# Antibody Fv variants against a Bacillaceae cytosolic protein

The starting design is an antibody Fv that has no well-defined modelled position on its target, a cytosolic protein from Bacillaceae. The target sequence may represent a single domain of that protein.

Target: MKTIYDVRQLLKKYGTYIYTGNRLGDLELMEMEIEELQQYGFIQKEDYISAKLLLRKETAIIRDQQKREGKNK

Starting design: VH: QVQLVQSGAEVKKPGSSVKVSCKASGGTSDKYTISWVRQAPGQGLEYLGYIVSINGRTNYNEKFKGRVTITADKSTSTAYMELSSLRSEDTAVYYCARVERKLISVSRGKMVWGQGTMVTVSS VL: DVVMTQSPLSLPVTLGQPASISCRSSQSLLTLGGNNLLNWFQQRPGQSPRRLIYKGSNRDSGVPDRFSGSGSGTDFTLKISRVEAEDVGVYYCMQANEGRWTFGQGTKLEIK

The two are predicted to dock like this:
């Protein structure tokens, strides 16, 4: 698992489609869904860890971008 | 609503095998897990393992690894737990439990239990 | 392996009085997302288990509000604010991680 697209495909496999138009909100919902999948054994530890790391990395990038944009406004 | 109906009580001799079925009716999702738990008379709950519906992946309690096999038949919505090399200490009620995968926006997954199957191992 | 330890194992309670059951885990059940992967179950005499609490403190559907869960990490508590006759049974805590379940020994609640 290498990209956020891969995380979306994993979630789609388990019936979850998260496309709200708010990228940070989508990432937070995706993380909640990954926790649910892990808790009930739908996905294995390797996929869980990979997805969590990717989601957290992207969340941090988006939050940094919002901070810089807020400073320029 | 989902109901789980398990196969009937069984009496087995030591060294034999038992296969308990768990049939789901009323389910709306093909994305679920089936977990198996047993309870010896007067004792607590003990986890055996689970199976994931979508890909057939299983996970077993290491205590039972090598003796327990969990399978599923999607066409009949039925999961099975087979326990081999039975001993008297395997006398227990065997339960299945199902957790359906649901979208966050609809509801969280519901957990449903079967009625239990008594397996008696006696010589 | 995770060990789940309940206390007390037997809990006689007077009708209408509160009850409290403790559960301790040998390892932290707190995820990086801030969720505690701990469940509480009720098993009435002759019945299948019923989930009461998930993620440490959330009541499952149809569970009366007299049941509450609290705690985090390794120490968890199930409380019944006012015990009713229908509450007789055995209560189990359970950790769930990667779909693997580990139950506590159970606490038998009886009306004295």
């Amino acid at each position: 698992m290498k990209t956020i697209y891969d995380v979306r495909q994993l979630l789609k496999k388990y019936g979850t489609y998260i496309y709200t138009g708010n990228r940070l909100g989508d990432l937070e919902l995706m993380e909640m869904e990954i926790e649910e999948l892990q808790q009930y054994g739908f996905i294995q530890k390797e996929d869980y860890i990979s997805a969590k790391l990717l989601l957290r990395k992207e969340t941090a990038i988006i939050r940094d971008q919002q901070k810089r944009e807020g400073k320029n406004k | 609503q989902v109901q789980l109906v398990q196969s009937g009580a069984e009496v087995k001799k030591p060294g034999s095998s038992v296969k308990v079925s768990c049939k789901a009716s009323g389910g709306t999702s093909d994305k679920y897990t089936i977990s198996w738990v047993r309870q010896a008379p007067g004792q607590g709950l003990e986890y055996l393992g689970y199976i994931v519906s979508i890909n057939g992946r299983t996970n077993y309690n290491e205590k039972f690894k090598g003796r327990v096999t969990i399978t599923a038949d999607k066409s009949t919505s039925t999961a099975y737990m087979e326990l081999s090399s039975l001993r008297s200490e395997d006398t227990a009620v065997y339960y299945c439990a199902r957790v359906e995968r649901k979208l966050i926006s609809v509801s969280r997954g519901k957990m449903v239990w079967g009625q239990g199957t008594m397996v008696t191992v006696s010589s | 392996d995770v060990v789940m330890t309940q206390s007390p194992l037997s809990l006689p309670v007077t009708l209408g009085q509160p009850a409290s059951i403790s559960c301790r885990s040998s390892q932290s059940l707190l995820t990086l997302g801030g969720n505690n992967l701990l469940n509480w179950f009720q098993q009435r005499p002759g019945q299948s288990p019923r989930r009461l609490i998930y993620k440490g403190s959330n009541r499952d559907s149809g569970v009366p509000d007299r049941f509450s869960g609290s705690g985090s990490g390794t120490d968890f508590t199930l409380k019944i604010s006012r015990v009713e006759a229908e509450d007789v049974g055995v209560y189990y805590c359970m950790q769930a991680n990667e779909g693997r379940w580990t139950f506590g020994q159970g606490t038998k609640l009886e009306i004295k």

All structures, and the effect of every mutation, are computed predictions rather than measurements. Residues are numbered sequentially along each chain, not by an antibody numbering scheme. Each trial is compared with the parent, the best design up to that point.

## The light-chain loops and the heavy-chain H1 and H3 loops

In trial 1, light-chain G33L in CDR-L1 increases predicted affinity. The Fv now takes up a defined position, with Leu33 resting against Glu31 and Met32 on a target helix. The added contact may help, as may the stiffening of a loop that loses a glycine. The mutation is carried forward.

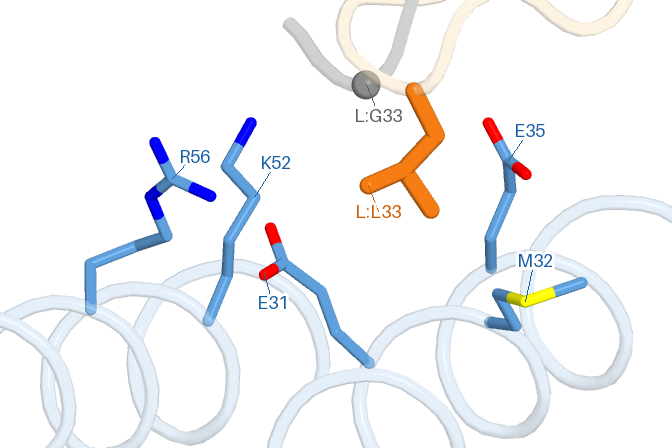
Light-chain G33L with target Glu31, Met32, Glu35, Lys52 and Arg56, showing the old side chain in gray, the new one in orange and target residues in blue. Here and below, any dashes link polar atoms that lie close in one sampled model; the text follows the consensus of the predictions, so the two can differ.

Trial 2 makes light-chain L37I, also in CDR-L1, and computed binding goes down. Leu37 lies against target Gln39, whereas the isoleucine variant cannot be placed reliably. The two side chains are equal in size, which suggests that the position of the branch matters.

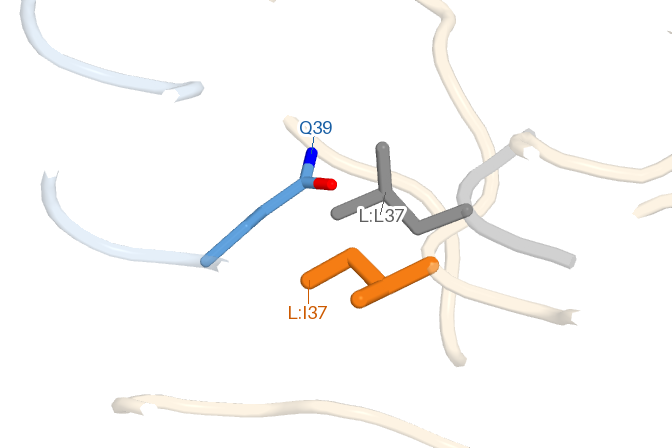
Light-chain L37I beside target Gln39.

Trial 3 combines heavy-chain Y32M in CDR-H1 with light-chain E98A in CDR-L3, and is predicted to be strongly deleterious. In the parent, Tyr32 only grazes target Phe42, and Glu98 forms a backbone-to-backbone hydrogen bond with target Gln38. The variant has no dependable placement. Alanine could in principle keep that bond, so the contacts neither explain the loss nor single out one mutation.

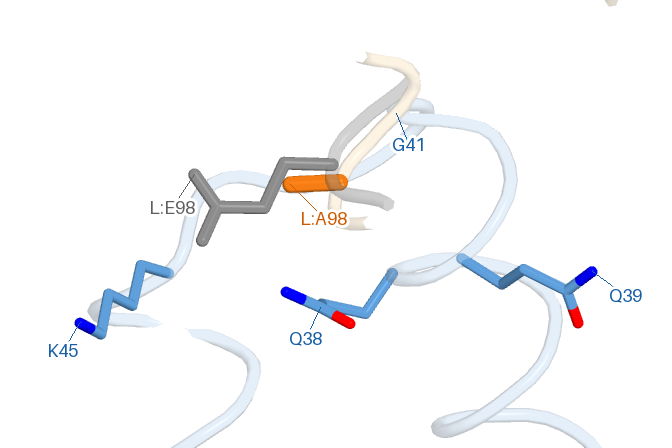
Light-chain E98A with target Gln38, Gln39, Gly41 and Lys45.

With heavy-chain G109V in trial 4, computed binding goes up sharply. The CDR-H3 glycine scarcely reaches target Glu36, while valine sits against both Glu36 and Tyr40. A small hydrophobic side chain probably fills space beside the helix, outweighing the lost packing between heavy-chain Leu103 and target Gly15. This variant becomes the parent.

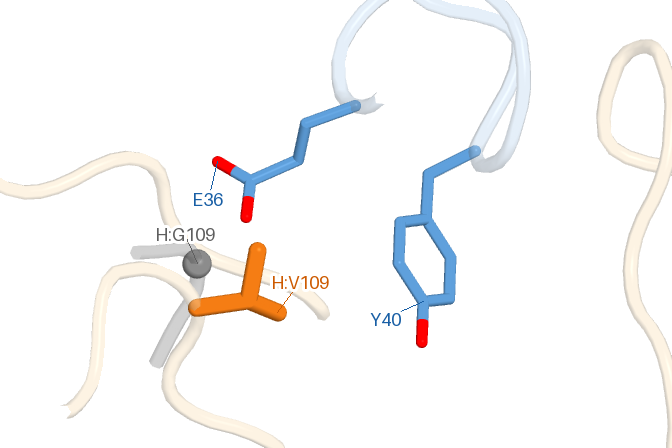
Heavy-chain G109V with target Glu36 and Tyr40.

Light-chain L33S, in trial 5, is predicted to be neutral. Leucine's packing against target Glu31, Met32 and Glu35 gives way to a serine hydrogen bond with Glu35, and light-chain Arg51 loses its hydrogen bond to target Tyr40. A small polar residue can apparently substitute for hydrophobic bulk here. The parent keeps Leu33.

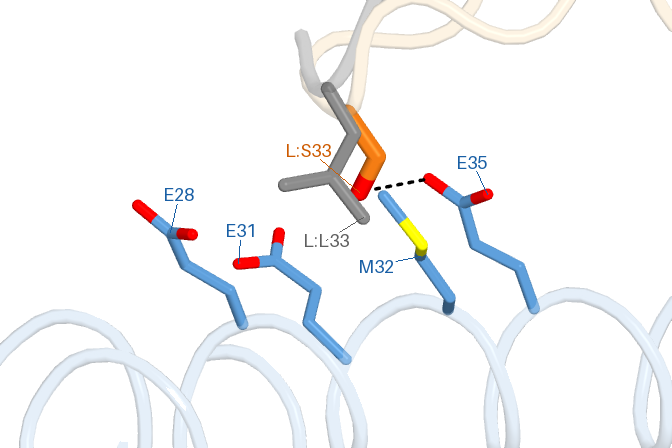
Light-chain L33S near target Glu28, Glu31, Met32 and Glu35.

In trial 6, light-chain W101E in CDR-L3 greatly decreases predicted affinity. Trp101 only brushes target Tyr40, and glutamate makes no consistent contact. Packing is also lost elsewhere: heavy-chain Lys31 with target Lys13, heavy-chain Val109 with target Glu36, and light-chain Leu33 with target Glu35. These scattered losses suggest that the tryptophan supports the arrangement of the binding loops.

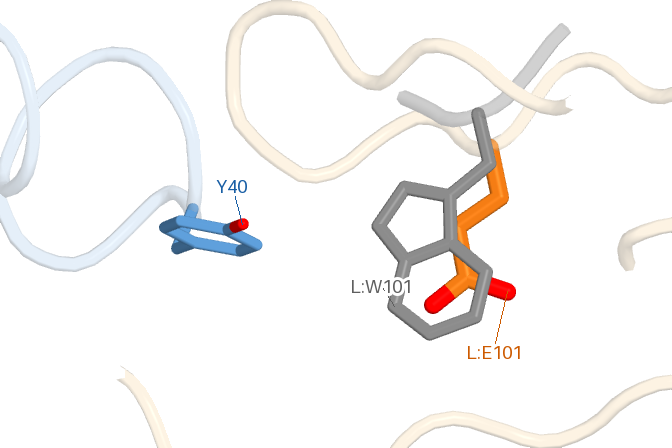
Light-chain W101E beside target Tyr40.

## CDR-H2 at the target's Gly41 loop, and CDR-L1 at its helices

Trial 7 introduces heavy-chain Y50R in CDR-H2, and computed binding drops steeply. Tyr50 lies against target Gly41. Arginine keeps that contact and adds a hydrogen bond to the Gly41 backbone, while heavy-chain Val52 gains packing with target Phe42. However, heavy-chain Arg57 loses its hydrogen bonds to the Gly41 and Phe42 backbone, and heavy-chain Val99 no longer packs against Phe42. The new bond seems to displace more valuable interactions.

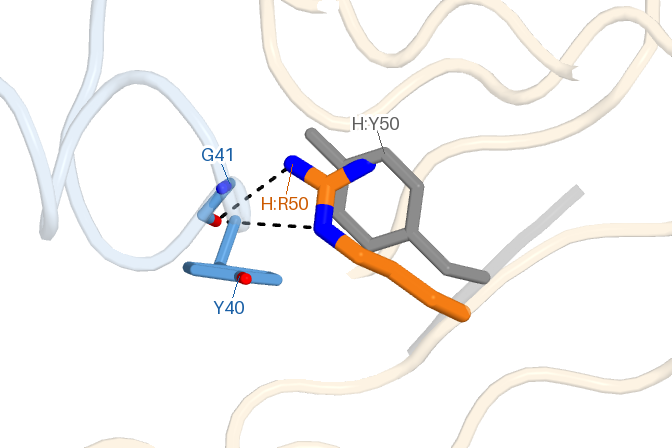
Heavy-chain Y50R with target Tyr40 and Gly41.

Heavy-chain Y50N and R57M, paired in CDR-H2 in trial 8, are predicted to be highly deleterious. Asn50 hydrogen-bonds to the target Gly41 backbone. Met57 lies against target Ile43 and Gln44 but cannot reproduce arginine's hydrogen bonds. Some packing appears elsewhere, at target Gly15, Phe42 and Lys45, and some disappears at Lys13. Light-chain Glu98 and Gly99 also lose their backbone bonds to target Gln38 and Gln39. The extra packing seems a poor exchange for these bonds, although the two mutations cannot be separated.

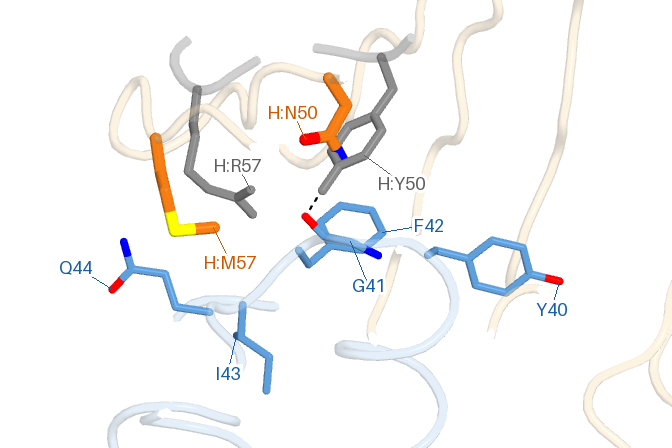
Heavy-chain Y50N and R57M along target Tyr40 to Gln44.

Predicted affinity is essentially unchanged by light-chain L32F in trial 9. The CDR-L1 leucine hardly reaches target Arg56, and the larger phenylalanine packs against it. More nonpolar contact with this charged residue appears to offer little, and the mutation is not kept.

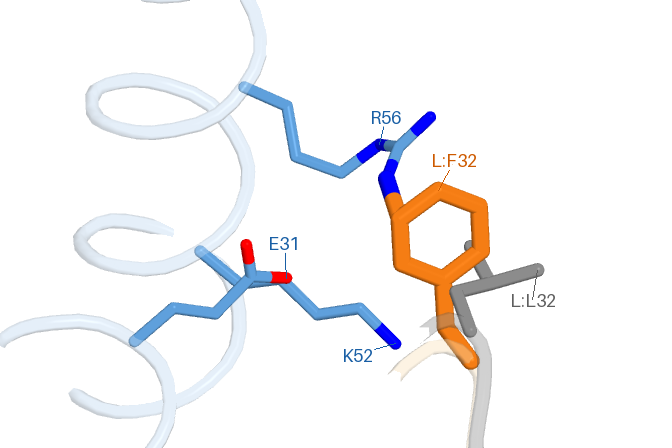
Light-chain L32F with target Glu31, Lys52 and Arg56.

In trial 10, heavy-chain R57Q sends computed binding far down. Arg57 hydrogen-bonds to the backbone of target Gly41 and Phe42 and lies along Gln44; with glutamine, the Fv has no clear position. Glutamine can donate hydrogen bonds, but it is shorter and uncharged, and probably cannot engage the loop in the same way.

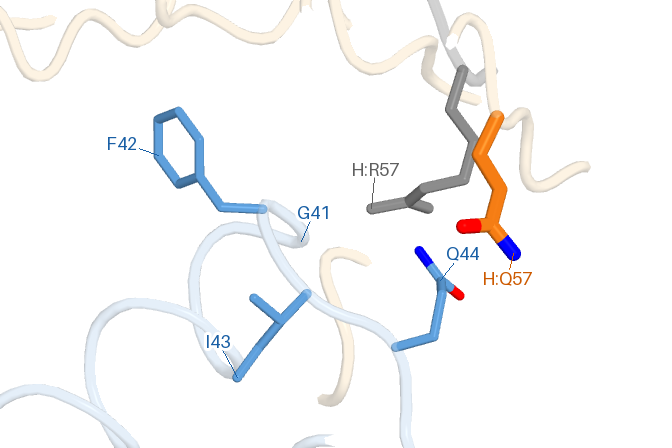
Heavy-chain R57Q with target Gly41, Phe42, Ile43 and Gln44.

Trial 11 pairs heavy-chain Y32T with heavy-chain R57F, and predicted affinity decreases markedly. The complex is too uncertain for new contacts to be assigned. Phenylalanine has no side-chain donors to replace Arg57's bonds to the target loop, a plausible cause. Replacing Tyr32, which lightly touches target Phe42, may also contribute.

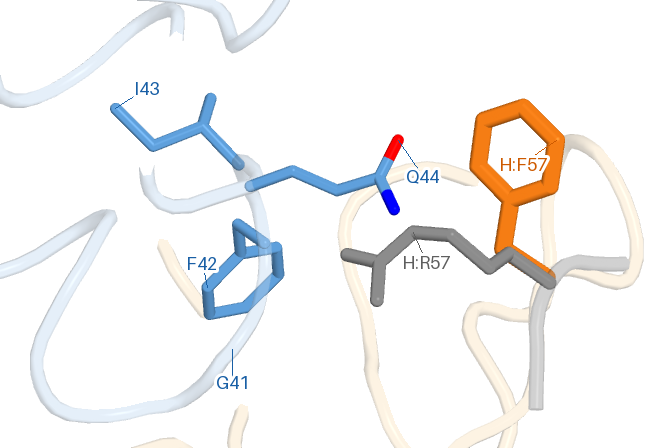
Heavy-chain R57F, superimposed on the parent's pose, with target Gly41 to Gln44.

Heavy-chain R57N, alone in trial 12, is predicted to be severely deleterious. The parent's hold on target Gly41, Phe42 and Gln44 again gives way to an uncertain placement. Together with glutamine, asparagine suggests that polarity is insufficient without arginine's reach and guanidinium group.

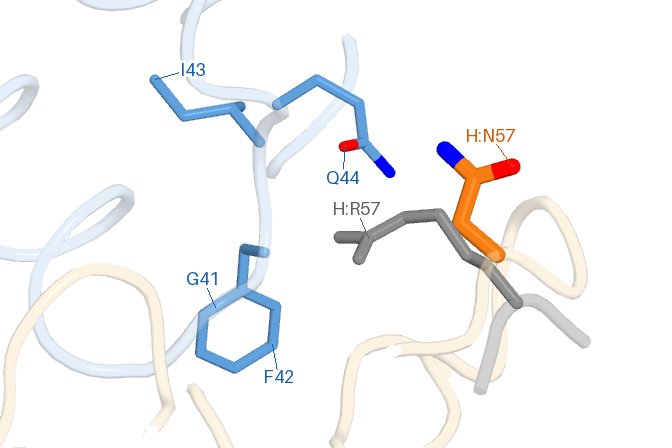
Heavy-chain R57N beside target Gly41, Phe42, Ile43 and Gln44.

In trial 13, heavy-chain Y50F leaves computed binding about level. Phenylalanine covers target Gly41 as tyrosine does. Set against the arginine and asparagine variants, this implies that the aromatic ring is useful and the hydroxyl dispensable. The parent retains Tyr50.

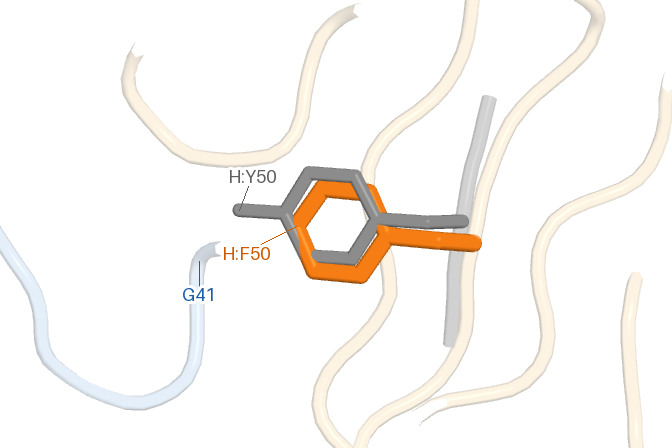
Heavy-chain Y50F beside target Gly41.

## The charged helix surfaces and the region around target Tyr14

Light-chain T31R and L33A, combined in CDR-L1 in trial 14, are predicted to be neutral. Thr31's hydrogen bond and packing with target Glu35 become an arginine salt bridge, while Ala33 keeps none of leucine's contacts consistently. Light-chain Leu32 now packs against target Glu31 and Met32, and heavy-chain Ser107 gains a hydrogen bond to target Glu36. Some heavy-chain packing at target Lys13 and Phe42 is lost. Gains and losses may cancel, and neither mutation is kept.

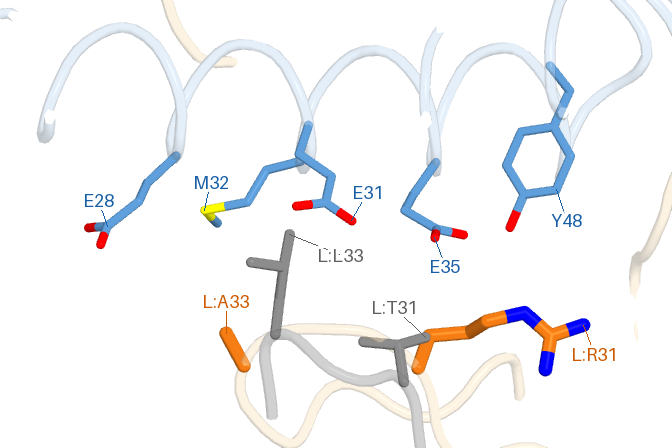
Light-chain T31R and L33A with target Glu28, Glu31, Met32, Glu35 and Tyr48.

Trial 15 makes heavy-chain R108K in CDR-H3, with little change in predicted affinity. Arg108 forms a salt bridge with target Glu33, whereas lysine finds no regular partner on the target. That bridge therefore seems to contribute little, as is common for solvent-exposed ion pairs. Arg108 stays in the parent.

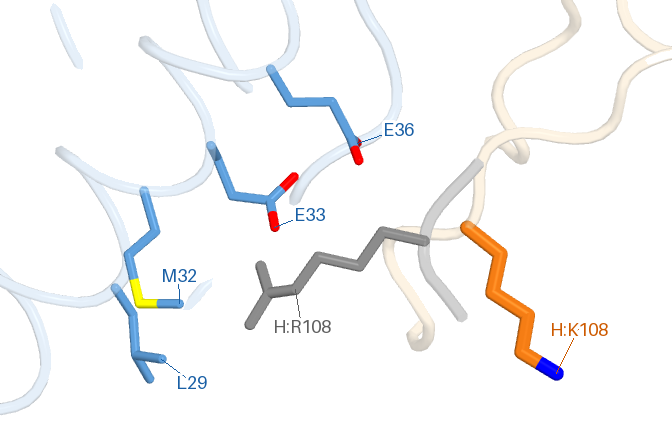
Heavy-chain R108K near target Leu29, Met32, Glu33 and Glu36.

Computed binding goes down with heavy-chain K31G in trial 16. The CDR-H1 lysine lies across target Lys13, Tyr14 and Gly15, where a helix runs into a loop; glycine merely skims target Phe42. Light-chain Arg51 also loses its hydrogen bond to target Tyr40. Lysine's long side chain probably serves as packing surface here.

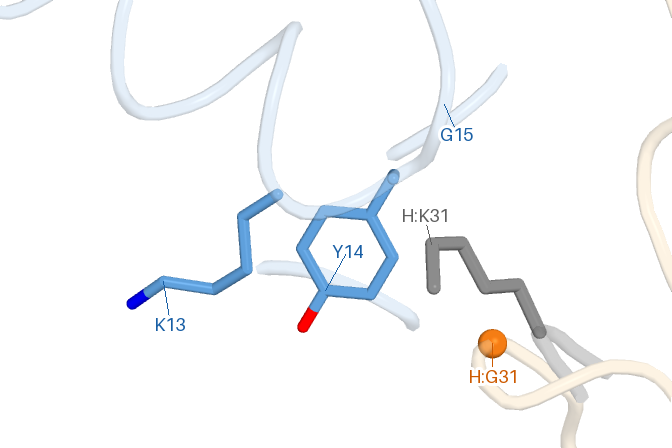
Heavy-chain K31G with target Lys13, Tyr14 and Gly15.

Trial 17 combines heavy-chain L103S with light-chain L32D and is predicted to be beneficial. In CDR-H3, residue 103 has only marginal contact with target Gly15 before and after. In CDR-L1, Asp32 replaces a glancing contact at target Arg56 with salt bridges to both Lys52 and Arg56. Charge pairing is a plausible explanation, consistent with the neutral phenylalanine variant, but neither mutation is tested alone. Both are carried forward.

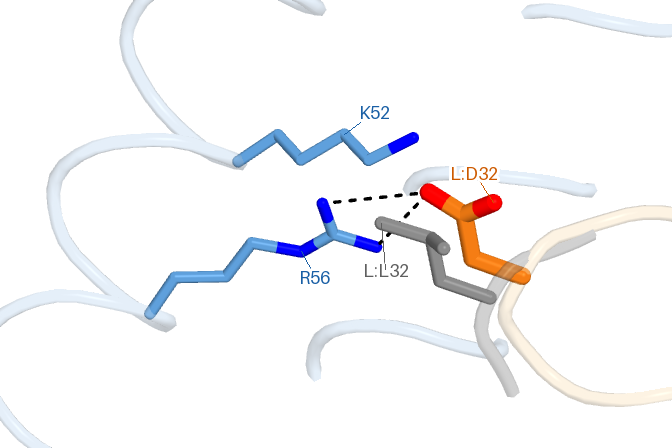
Light-chain L32D with target Lys52 and Arg56.

In trial 18, heavy-chain V52Y in CDR-H2 causes a large decrease in predicted affinity. Valine lightly touches target Tyr14, Gly41 and Phe42. Tyrosine packs more fully against Tyr14 and Phe42, but heavy-chain Arg101 loses its hydrogen bond to the Tyr14 backbone. The bulky ring may crowd a site that CDR-H3 also uses, and Val52 is retained.

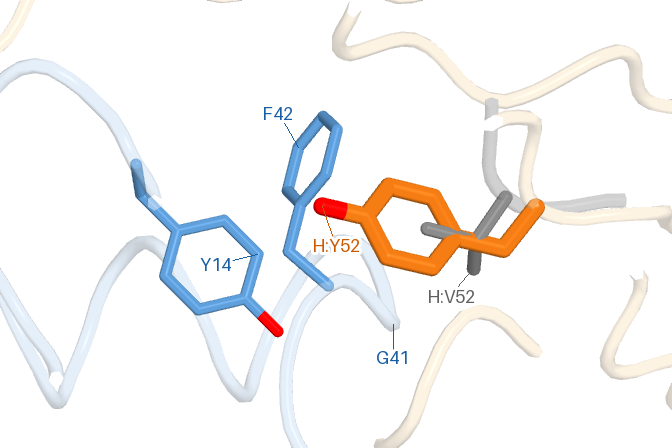
Heavy-chain V52Y with target Tyr14, Gly41 and Phe42.

## The interface as a whole

The best design is the trial 17 variant, carrying heavy-chain L103S and G109V and light-chain L32D and G33L. Its computed binding is far above that of the starting design, and its interface is predicted with moderate confidence.

Best design: VH: QVQLVQSGAEVKKPGSSVKVSCKASGGTSDKYTISWVRQAPGQGLEYLGYIVSINGRTNYNEKFKGRVTITADKSTSTAYMELSSLRSEDTAVYYCARVERKSISVSRVKMVWGQGTMVTVSS VL: DVVMTQSPLSLPVTLGQPASISCRSSQSLLTDLGNNLLNWFQQRPGQSPRRLIYKGSNRDSGVPDRFSGSGSGTDFTLKISRVEAEDVGVYYCMQANEGRWTFGQGTKLEIK

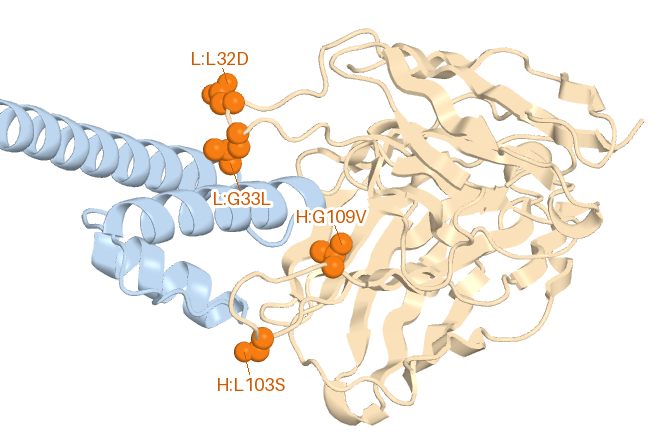
The whole complex, with the target in pale blue, the binder in pale orange and side chains that differ from the starting design as orange spheres.

At the target's Gly41 to Gln44 loop, the predictions favor heavy-chain Arg57 to bond with the backbone and an aromatic ring at heavy-chain position 50 to cover Gly41. Near target Tyr14, they favor a compact residue at heavy-chain position 52 and a side chain long enough to pack at heavy-chain position 31. Heavy-chain Arg101 links this region to the acidic helix, hydrogen-bonding to target Tyr14 and Thr16 and forming salt bridges with Glu33 and Glu36, although no trial varies it.

Along that helix, the clearest predicted gain comes from a small hydrophobic residue at heavy-chain position 109, against target Glu36 and Tyr40. Leucine is preferred to isoleucine at light-chain position 37, and the CDR-L3 backbone pairs with target Gln38 and Gln39. CDR-L1 is otherwise fairly tolerant: light-chain position 33 does better with leucine than glycine but also accepts serine. An acidic residue at light-chain position 32 appears to suit target Lys52 and Arg56, on the evidence of a double mutation.

The predictions argue against replacing heavy-chain Arg57, putting arginine at heavy-chain position 50 or a large ring at position 52, and exchanging light-chain Trp101 for an acidic residue. They favor added contact where it leaves the existing hydrogen bonds to the target backbone intact.